The target was a CENP-V/GFA domain-containing protein from Simiduia, and the binder a 64-residue helical minibinder. The site posed a mixed chemical problem. Its centre was largely nonpolar and aromatic, with Tyr29, Leu30, Tyr52, Phe98, Leu101, Tyr119 and Ile121 exposed. Around these lay charged residues of both signs, among them Lys54, Lys75, Asp100 and Glu137, as well as backbone groups able to form hydrogen bonds. A binder had to cover the greasy surface without stranding charge on it. No structure or binding effect was measured here; all were computed.

Target sequence: MHKSEERTLNRKAECCCGQLSVEVYGEPYLHSICHCSDCKKRTGSAFGISSYFKKDAVIAQSGKTDQYSFYHKEKNHEQIRHFCSSCGTTLYWYVSSFPDLVGIAGGCFIEDSLGEPTYSISHGGKLPWVRISEDIETNA

Starting binder sequence: GQGRSEKIIEFIKKNIDDASDEELKEYFRMLMKAKDDAKKAGDDEMFARLLHVFRKVMLKLIDQ

The predicted pose of the binder on its target:
């Protein structure tokens, strides 16, 4: 049978300890790997995965956050990161250049429910041992 | 209408490579509205076209 039953589009992302979570409906507007230094420092890893949704796609949100705000002078925008007050995971953030959107840490979606990123950006910061799948657009 | 969305896509595609950050923020706002309008009209093809250009604008705004 080729047709499967229609799948739910509800997806949940959570922090390491589980007390901070966000649930969204539908597909992200942007789902990308970012190799910039800010994303590497945010994650303590080789890159970050940024998934942007309309704010009104958020159907549930719970837990306590602390905030980290910074201003990016070259891009003339502010970013406000929400991280778990208990375990420190930065789960979601808002960027002033993207009113009406929320950024969610793509690696925090349970059961890989978002799937493969569509883009990989900021390759000036990409570590040379990181290899990106051919299916992912790289010149954004 | 759809003619407006077509003009928006064409204008932004023509200008995006040379756009300042302030111009990119304006393109973001224009495309958000156009995508919302296409979604309300049930025009999935136009929504997908607008989303494609929208992603290019987003990427230019966040790429370091």
């Amino acid at each position: 049978m080729h047709k499967s039953e229609e799948r739910t589009l509800n997806r949940k992302a959570e922090c390491c300890c589980g007390q901070l979570s966000v649930e969204v409906y539908g597909e992200p507007y942007l789902h990308s790997i970012c190799h910039c230094s800010d994303c590497k420092k945010r994650t303590g890893s080789a890159f970050g995965i940024s998934s942007y949704f309309k704010k009104d796609a958020v159907i549930a949100q719970s837990g306590k956050t602390d905030q980290y705000s910074f201003y990016h002078k070259e891009k003339n925008h502010e970013q406000i990161r929400h991280f778990c007050s208990s375990c420190g995971t930065t789960l979601y953030w808002y960027v002033s250049s993207f009113p009406d959107l929320v950024g969610i840490a793509g690696g925090c979606f349970i059961e890989d429910s978002l799937g493969e990123p569509t883009y990989s950006i900021s390759h000036g910061g990409k570590l040379p041992w990181v290899r990106i799948s051919e299916d992912i657009e790289t010149n954004a | 209408g759809q003619g407006r969305s077509e003009k928006i896509i064409e204008f932004i595609k023509k200008n995006i490579d040379d756009a300042s950050d302030e111009e990119l923020k304006e393109y973001f706002r224009m495309l958000m509205k156009a995508k919302d309008d296409a979604k309300k009209a049930g025009d999935d093809e136009m929504f997908a076209r607008l989303l494609h250009v929208f992603r290019k604008v987003m990427l230019k705004l966040i790429d370091q």

The starting binder was the first reference. Its helices 2 and 3 supplied most of the interface, and a loop at the end of helix 3 supplied the rest.

## Candidate 1: positions 55, 59, 61 and 64

The mutations were arginine 55 to tyrosine, leucine 59 to alanine, leucine 61 to lysine and glutamine 64 to tyrosine. On helix 3, Arg55 had met target Tyr29 and Tyr119, Leu59 had covered Leu30, Tyr119 and Ala140, and Leu61 had touched Phe98. Gln64, in the loop, had no steady contact. The candidate came out far behind in the prediction, and the reference was kept. The modelled pose shifted. Tyr55 and Lys61 found new hydrogen bonds, but Ala59 lost all three of its contacts. That loss of nonpolar cover probably contributed, though the four mutations cannot be separated.

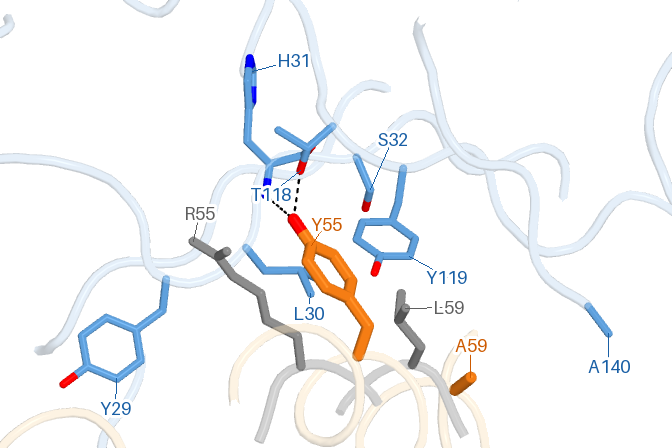
Arginine 55 to tyrosine and leucine 59 to alanine, with old side chains gray, new ones orange and target residues, including Leu30 and Tyr119, blue. Only one of the repeated predictions is pictured each time, with dashes for its possible hydrogen bonds; the text follows the consensus of the predictions, so the two can differ.

## Candidate 2: positions 35, 58, 63 and 64

Lysine 35 to tryptophan was combined with methionine 58 to tryptophan, aspartate 63 to asparagine and glutamine 64 to leucine. Lys35, on helix 2, had lain against Tyr29. Met58, on helix 3, had touched Leu30, Tyr52, Phe98 and Leu101, while Asp63 had bonded to Lys75 and Ser122. Predicted affinity was much lower, so the reference stood. Trp58 lost Tyr52, Phe98 and Leu101 and turned up near Ser32, Tyr119 and Ile121, and Asn63 lost its hydrogen bonds. The bulk of tryptophan may have helped to displace the pose.

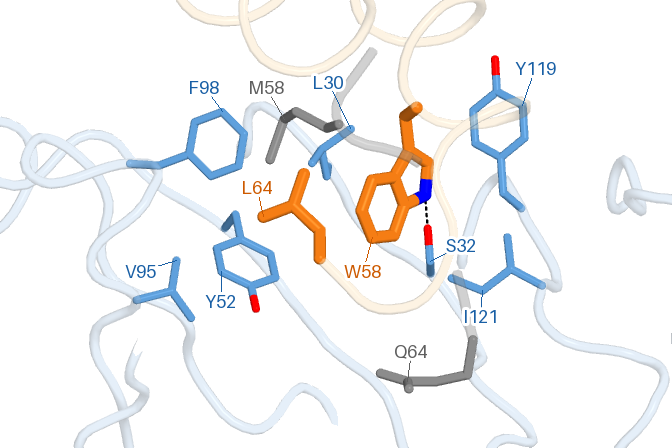
Methionine 58 to tryptophan and glutamine 64 to leucine, near target Tyr52, Phe98 and Tyr119.

## Candidate 3: position 25

The single mutation was lysine 25 to tryptophan. Lys25, on helix 2, had only grazed target Asn76 and Ser97. The predicted effect was strongly negative, and the mutation was dropped. Trp25 did make contact with Ser97 and Phe98, but the binder's Phe28 lost Pro99 and Leu101. The large new ring probably gained its place at the expense of a better-placed one.

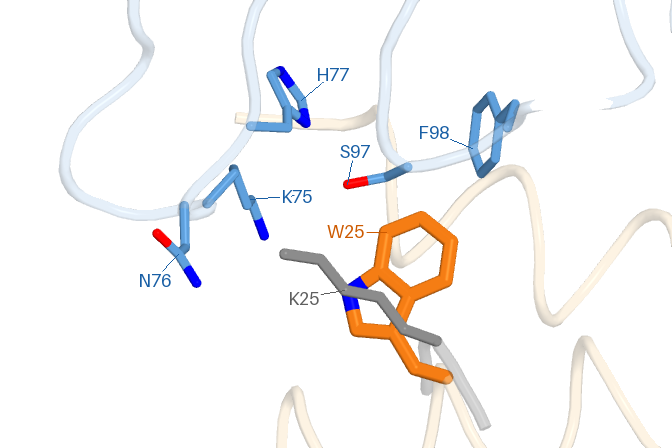
Lysine 25 to tryptophan, near target Ser97 and Phe98.

## Candidate 4: positions 28, 54, 58 and 63

Here the mutations were phenylalanine 28 to tyrosine, phenylalanine 54 to methionine, methionine 58 to glycine and aspartate 63 to serine. Phe28 had covered Phe98, Pro99 and Leu101, and Phe54 had covered Tyr29 and Leu101. Met58 and Asp63 had the contacts described for candidate 2. This was expected to be a far weaker binder than the reference, which was retained. The model did not settle on a trustworthy arrangement, so no new contacts can be described. Glycine has no side chain with which to replace Met58, a plausible but unisolated cause.

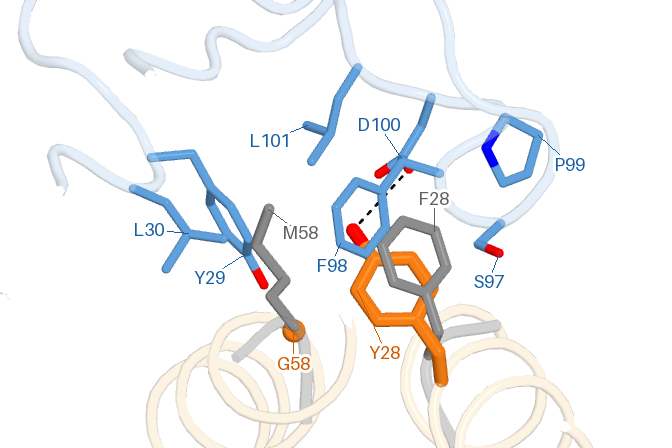
Phenylalanine 28 to tyrosine and methionine 58 to glycine, near target Phe98, Pro99 and Leu101.

## Candidate 5: position 35

Lysine 35 to leucine was tested alone, at the helix 2 position facing target Tyr29. The candidate came out ahead in the prediction and became the new reference. Leu35 still lay against Tyr29, and the binder's Phe47 now reached the same ring. A nonpolar side chain probably suits this aromatic surface better than a charged one.

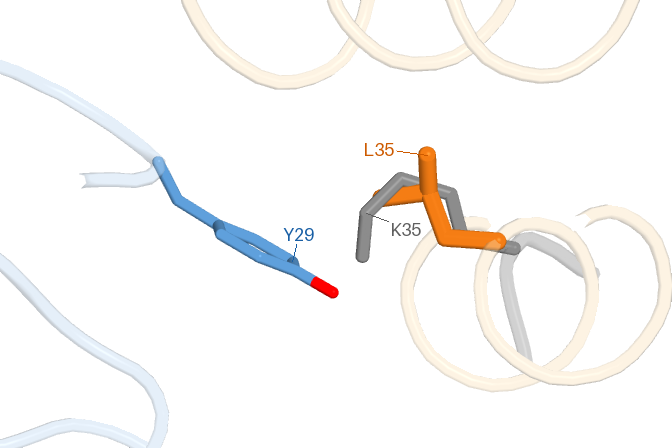
Lysine 35 to leucine, beside target Tyr29.

## Candidate 6: positions 35, 51, 61 and 63

Four mutations were made to the new reference: leucine 35 to valine, leucine 51 to glutamate, leucine 61 to asparagine and aspartate 63 to tyrosine. Leu35 and Leu51 had both rested on Tyr29, and Leu61 on Phe98. Asp63 now lay only lightly against Lys75 and Ser122. The prediction placed the candidate far behind, and none of the four was carried forward. Its pose was too uncertain to read contacts from. Putting charge at 51 and polarity at 61, both against nonpolar surface, may have been costly.

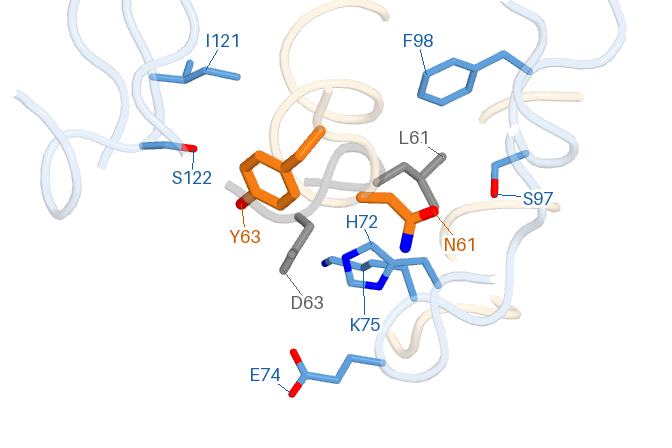
Leucine 61 to asparagine and aspartate 63 to tyrosine, laid onto the earlier pose near target Lys75, Phe98 and Ser122.

## Candidate 7: positions 28 and 35

Phenylalanine 28 to tyrosine was paired with leucine 35 to threonine. Phe28 had touched Phe98, Pro99 and Leu101, and Leu35 had touched Tyr29. Predicted affinity was higher, and both mutations entered the reference. Tyr28 kept Phe98 and Pro99, exchanged Leu101 for Asp100, and formed hydrogen bonds to both the side chain and the backbone of Asp100. Thr35 made only slight contact with Tyr29. The added hydroxyl of Tyr28 is the likelier source of the gain, although the pair was not separated.

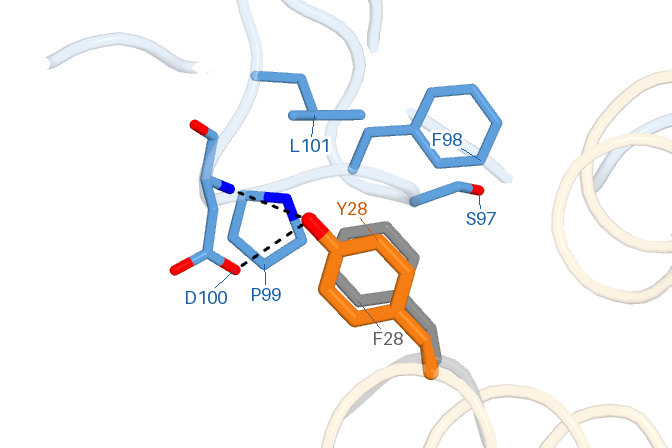
Phenylalanine 28 to tyrosine, near target Phe98, Pro99 and Asp100.

## Candidate 8: position 32

Methionine 32 to isoleucine altered a helix 2 residue that had met target Lys54, Asp100 and Leu101. The prediction showed essentially no change, and methionine stayed in the reference. Ile32 touched only Asp100, while the binder's Phe54 gained Leu101 and Asp63 lost Ile121. One nonpolar side chain had replaced another, which fits the even result.

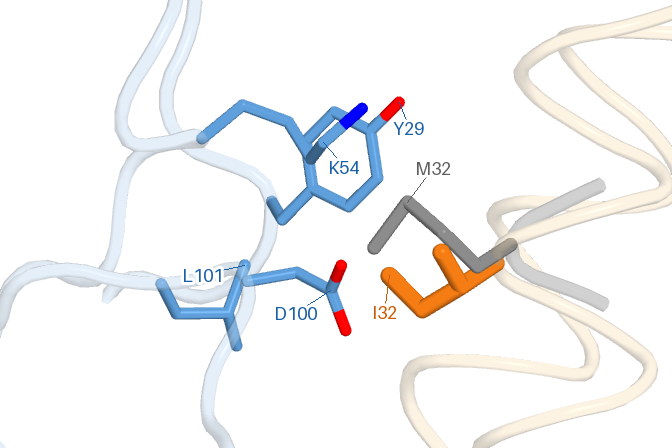
Methionine 32 to isoleucine, near target Lys54, Asp100 and Leu101.

## Candidate 9: positions 56 and 62

The two helix 3 mutations were lysine 56 to histidine and isoleucine 62 to leucine. Lys56 had formed a salt bridge with target Glu137. Ile62 had touched Phe98 and Ile121, with its backbone hydrogen-bonded to Lys75. The candidate was predicted to be level with the reference, which was left unaltered. His56 made a hydrogen bond to Glu137, and Leu62 preserved every contact of Ile62. The chemistry at both positions was largely conserved.

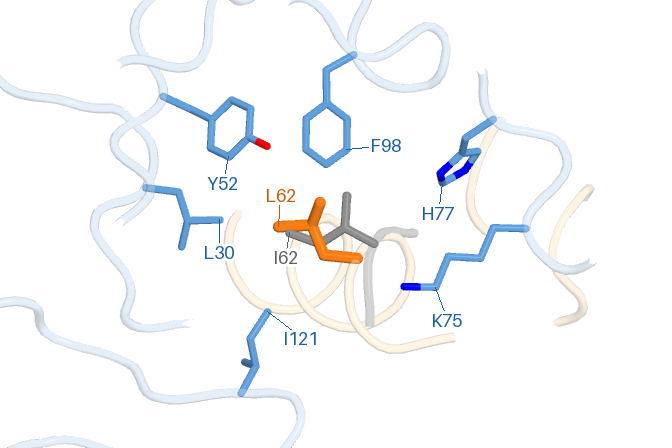
Isoleucine 62 to leucine, near target Lys75, Phe98 and Ile121.

## Candidate 10: positions 28 and 47

Tyrosine 28 to phenylalanine accompanied phenylalanine 47 to tyrosine. Tyr28 had been hydrogen-bonded to Asp100 and in contact with Phe98 and Pro99; Phe47, on helix 3, had lain against Tyr29. The predicted effect was negative, and the reference was kept. Phe28 regained Leu101 but lost both hydrogen bonds to Asp100, while Tyr47 hardly met Tyr29. Loss of the hydroxyl at 28 is a reasonable explanation, but the change at 47 may share the blame.

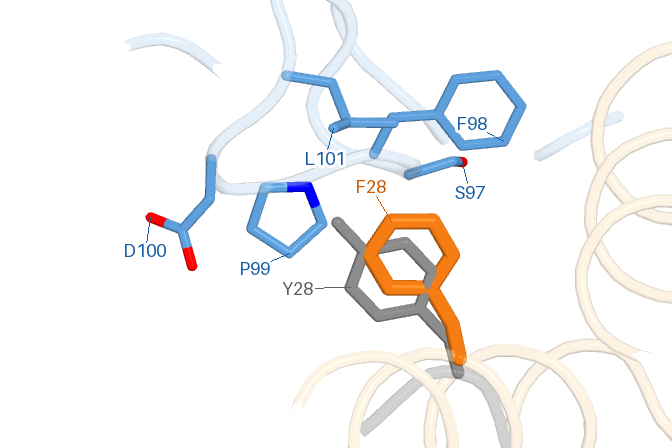
Tyrosine 28 to phenylalanine, near target Phe98, Asp100 and Leu101.

## Candidate 11: positions 32, 55, 59 and 62

The mutations were methionine 32 to isoleucine, arginine 55 to glutamine, leucine 59 to valine and isoleucine 62 to leucine. Met32 had touched Lys54, Asp100 and Leu101. Arg55 had bonded to the backbone of Pro28 and Tyr29 and had also covered Tyr29, Leu30 and Tyr119. Leu59 had met Leu30, Tyr119 and Ile121, and Ile62 had met Phe98 and Ile121. This was expected to be a stronger binder, and all four mutations were adopted. Gln55 kept its bond to the Tyr29 backbone, Val59 kept all its contacts, and Leu62 added Tyr52. Thr35 gained a hydrogen bond to Tyr29. The contacts do not show which mutation mattered; isoleucine 32 alone had made no difference.

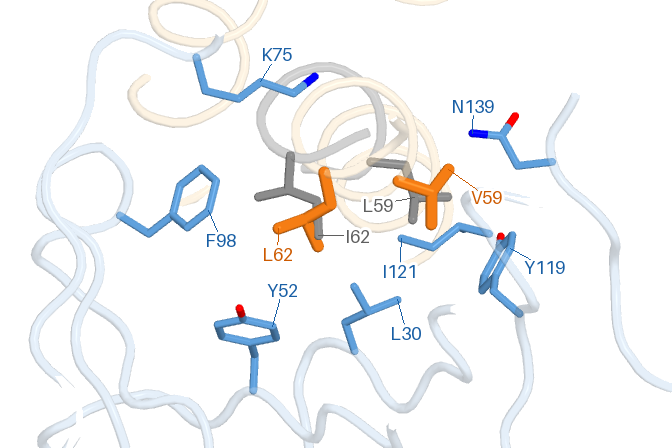
Leucine 59 to valine and isoleucine 62 to leucine, near target Leu30, Tyr52, Phe98 and Ile121.

## Candidate 12: positions 32 and 63

Isoleucine 32 to glycine was joined by aspartate 63 to glutamate. Ile32 had touched Lys54 and Asp100; Asp63 had bonded through its backbone to Lys75 and through its side chain to the Ser122 backbone. The candidate came out behind in the prediction, leaving the reference in place. Gly32 had no steady contact, whereas Glu63 kept both bonds and added Ile121. The missing side chain at 32 is the likelier cause.

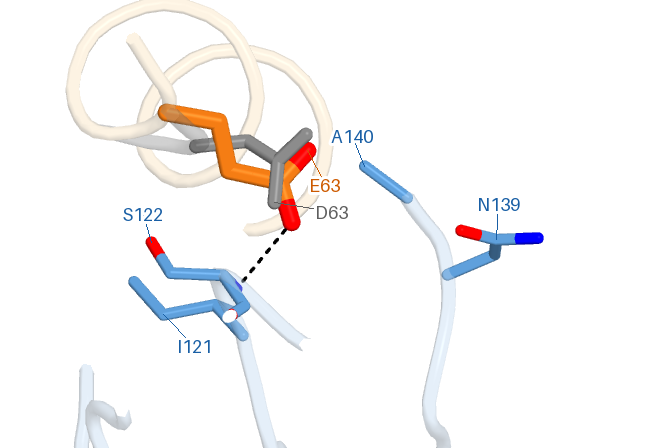
Aspartate 63 to glutamate, near target Ile121 and Ser122.

## Candidate 13: positions 32 and 55

The mutations were isoleucine 32 to leucine and glutamine 55 to arginine. Ile32 had met Lys54 and Asp100, and Gln55 had met Leu30, Tyr119 and the Tyr29 backbone. Predicted affinity was lower, and neither mutation was kept. Leu32 retained its contacts, but Arg55 lost Tyr119. Elsewhere Tyr28 lost Leu101, and Thr35 lost its hydrogen bond to Tyr29. The contacts leave the responsible mutation unresolved.

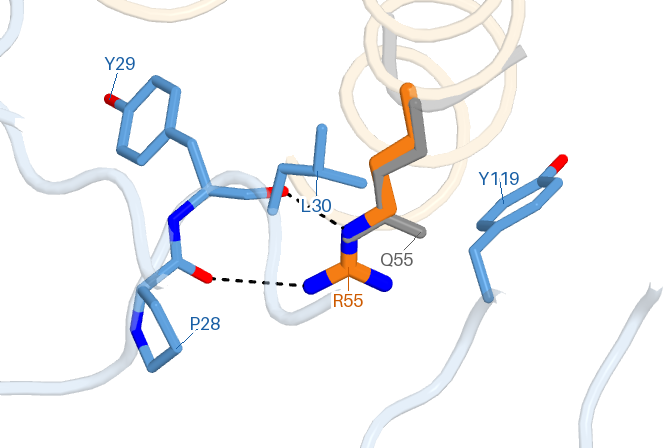
Glutamine 55 to arginine, near target Tyr29, Leu30 and Tyr119.

## Candidate 14: positions 28, 59, 61 and 62

Tyrosine 28 to aspartate was combined with valine 59 to methionine, leucine 61 to phenylalanine and leucine 62 to alanine. Tyr28 had covered Phe98 to Leu101 and bonded to Asp100. Val59 had touched Leu30, Tyr119 and Ile121; Leu61, Phe98; and Leu62, Tyr52, Phe98 and Ile121. The predicted effect was strongly negative, so the reference was unchanged. Asp28 sat near target Asp100, where like charges should repel. Ala62 kept only Phe98, so the charge may not be the sole cause.

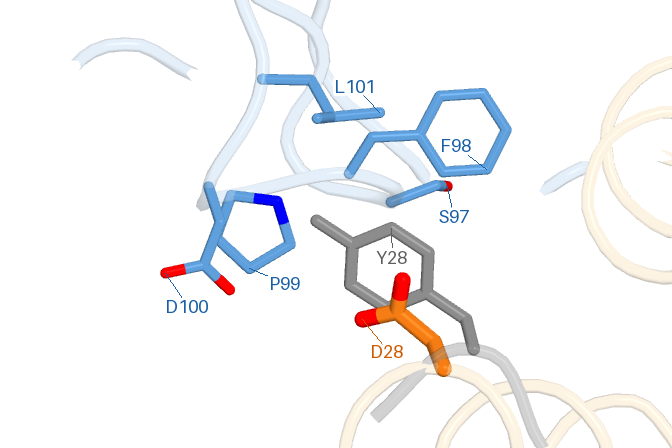
Tyrosine 28 to aspartate, near target Phe98, Pro99 and Asp100.

## Candidate 15: position 63

Aspartate 63 to alanine, in the loop, was tested alone. Asp63 had bonded through its side chain to the Ser122 backbone and through its own backbone to Lys75. The prediction barely distinguished the candidate from the reference, and aspartate was retained. Ala63 kept the backbone bond to Lys75 and lost the one to Ser122, which suggests that the latter contributed little overall.

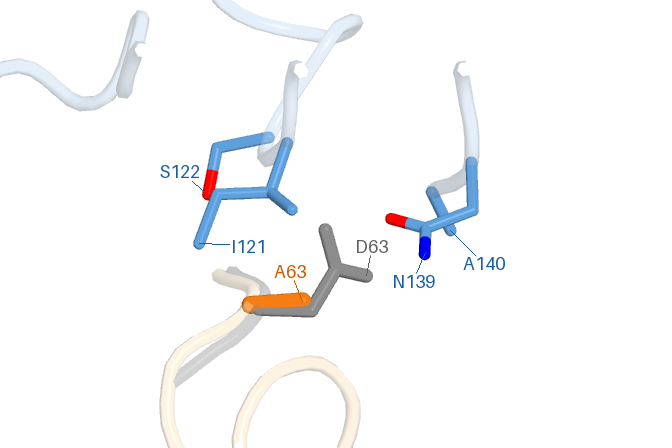
Aspartate 63 to alanine, near target Ile121 and Ser122.

## Candidate 16: position 56

Lysine 56 to arginine replaced one positive charge with another opposite target Glu137, with which Lys56 had formed a salt bridge. Predicted affinity was about equal, and lysine was kept. Arg56 did not keep the salt bridge and only skimmed Tyr119 and Ala140. That ionic contact therefore seems to carry little weight in the prediction.

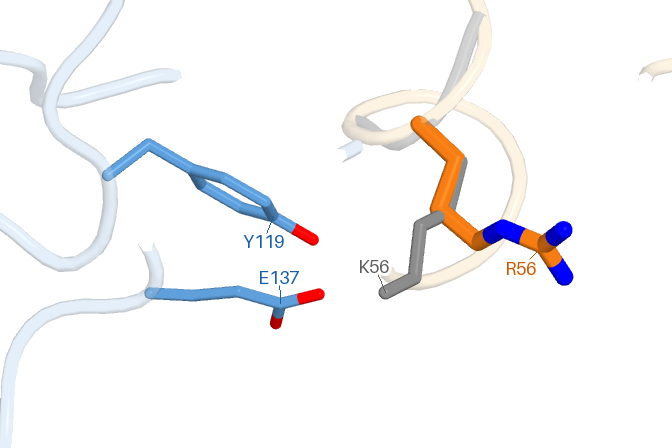
Lysine 56 to arginine, near target Tyr119 and Glu137.

## Candidate 17: positions 28, 35, 56 and 58

The mutations were tyrosine 28 to glutamate, threonine 35 to tyrosine, lysine 56 to proline and methionine 58 to alanine. Tyr28 had bonded to Asp100, Thr35 to Tyr29 and Lys56 to Glu137, while Met58 had covered Tyr52, Phe98 and Leu101. The candidate was expected to be a much weaker binder, and the reference remained. No dependable pose emerged. Proline tends to disrupt a helix, which may explain part of the result, but the other three mutations are confounded with it.

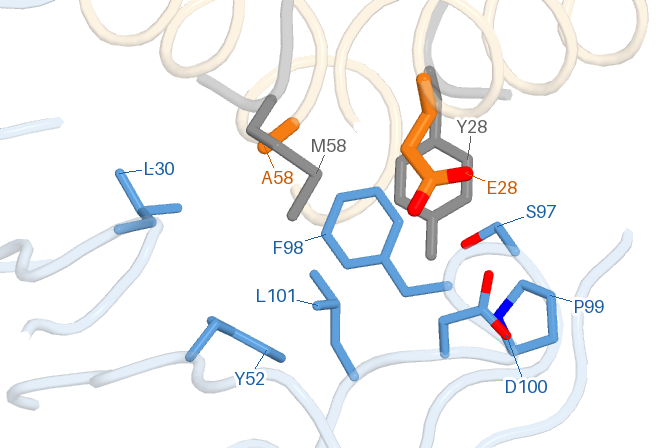
Tyrosine 28 to glutamate and methionine 58 to alanine, near target Tyr52, Phe98 and Asp100.

## Candidate 18: positions 25, 32, 51 and 61

Lysine 25 to tyrosine, isoleucine 32 to leucine, leucine 51 to glycine and leucine 61 to alanine were made together. Lys25 had by now formed hydrogen bonds to Ser97 and the Lys75 backbone. Ile32 had touched Lys54 and Asp100; Leu51, Tyr29; and Leu61, Phe98. In the prediction the candidate fell far behind, and all four were discarded. Tyr25 met Ser97 and Pro99 without those hydrogen bonds, and Gly51 touched nothing. Leu32 and Ala61 kept their contacts. Lost cover over Tyr29 is one likely factor.

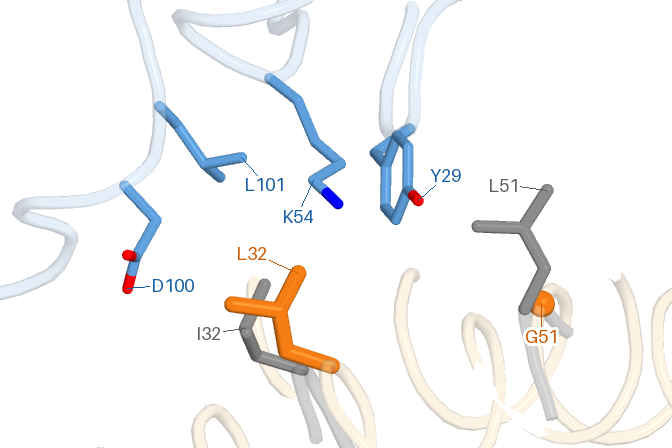
Isoleucine 32 to leucine and leucine 51 to glycine, near target Tyr29, Lys54 and Asp100.

## Candidate 19: positions 56, 59, 62 and 63

The mutations were lysine 56 to serine, valine 59 to alanine, leucine 62 to glutamate and aspartate 63 to threonine. Lys56 had paired with Glu137, and Asp63 had bonded to Lys75 and Ser122. Val59 had covered Leu30, Tyr119 and Ile121, and Leu62 had covered Tyr52, Phe98 and Ile121. Predicted affinity was far lower, and the reference was retained. Glu62 gained a salt bridge with Lys75 and a hydrogen bond to Tyr52, yet Ala59 kept only Tyr119. The new polar contacts apparently did not repay the charge placed on nonpolar surface and the cover lost beside it.

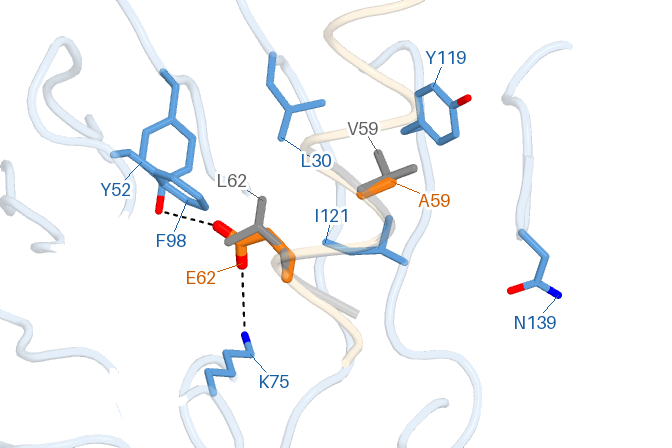
Valine 59 to alanine and leucine 62 to glutamate, near target Leu30, Lys75, Phe98 and Ile121.

## The final design

The best design overall was candidate 11, predicted to bind far more strongly than the starting binder. It differed from the start by phenylalanine 28 to tyrosine, methionine 32 to isoleucine, lysine 35 to threonine, arginine 55 to glutamine, leucine 59 to valine and isoleucine 62 to leucine.

Final binder sequence: GQGRSEKIIEFIKKNIDDASDEELKEYYRMLIKATDDAKKAGDDEMFARLLHVFQKVMVKLLDQ

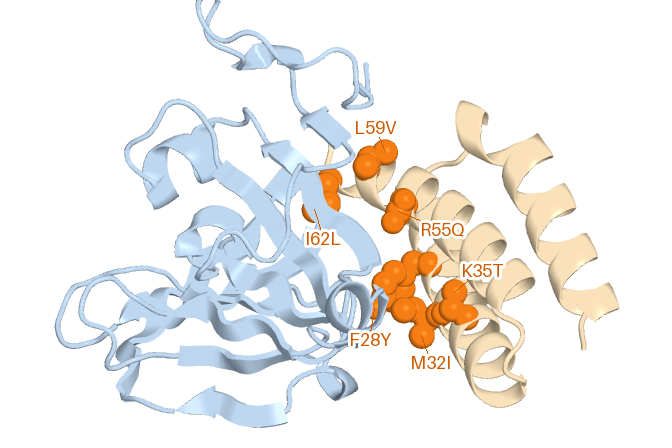
The whole final complex, with the target pale blue, the binder pale orange and the side chains that differ from the start shown as orange spheres.

## What this target wants from a binder

The predictions favor a nonpolar core on helix 3, with Met58, Val59, Leu61 and Leu62 covering Leu30, Tyr52, Phe98, Leu101, Tyr119 and Ile121. Small, polar or charged replacements there appeared only in candidates that fell far behind, always alongside other mutations. Larger size was no remedy either: tryptophan 58 and phenylalanine 61 were in such groups too.

On helix 2, position 28 appears to want an aromatic ring with a hydroxyl, which can cover Phe98 and Pro99 and bond to Asp100. Acidic residues there are best avoided. Position 35, facing Tyr29, favored leucine over lysine in a clean comparison; threonine was then adopted together with Tyr28. Position 32 tolerated methionine or isoleucine, but glycine is a poor prospect. Tryptophan at 25 was clearly unfavorable in the prediction, even on its own.

Phe47, Leu51 and Phe54 complete the cover around Tyr29, and no replacement tried at these positions appeared in a successful candidate. Gln55 belonged to the best combination, but its own contribution is unproven. The edge was more forgiving: arginine 56 and alanine 63 each left the prediction nearly unchanged. Design effort is therefore better spent on nonpolar cover and the Asp100 hydrogen bonds than on peripheral salt bridges.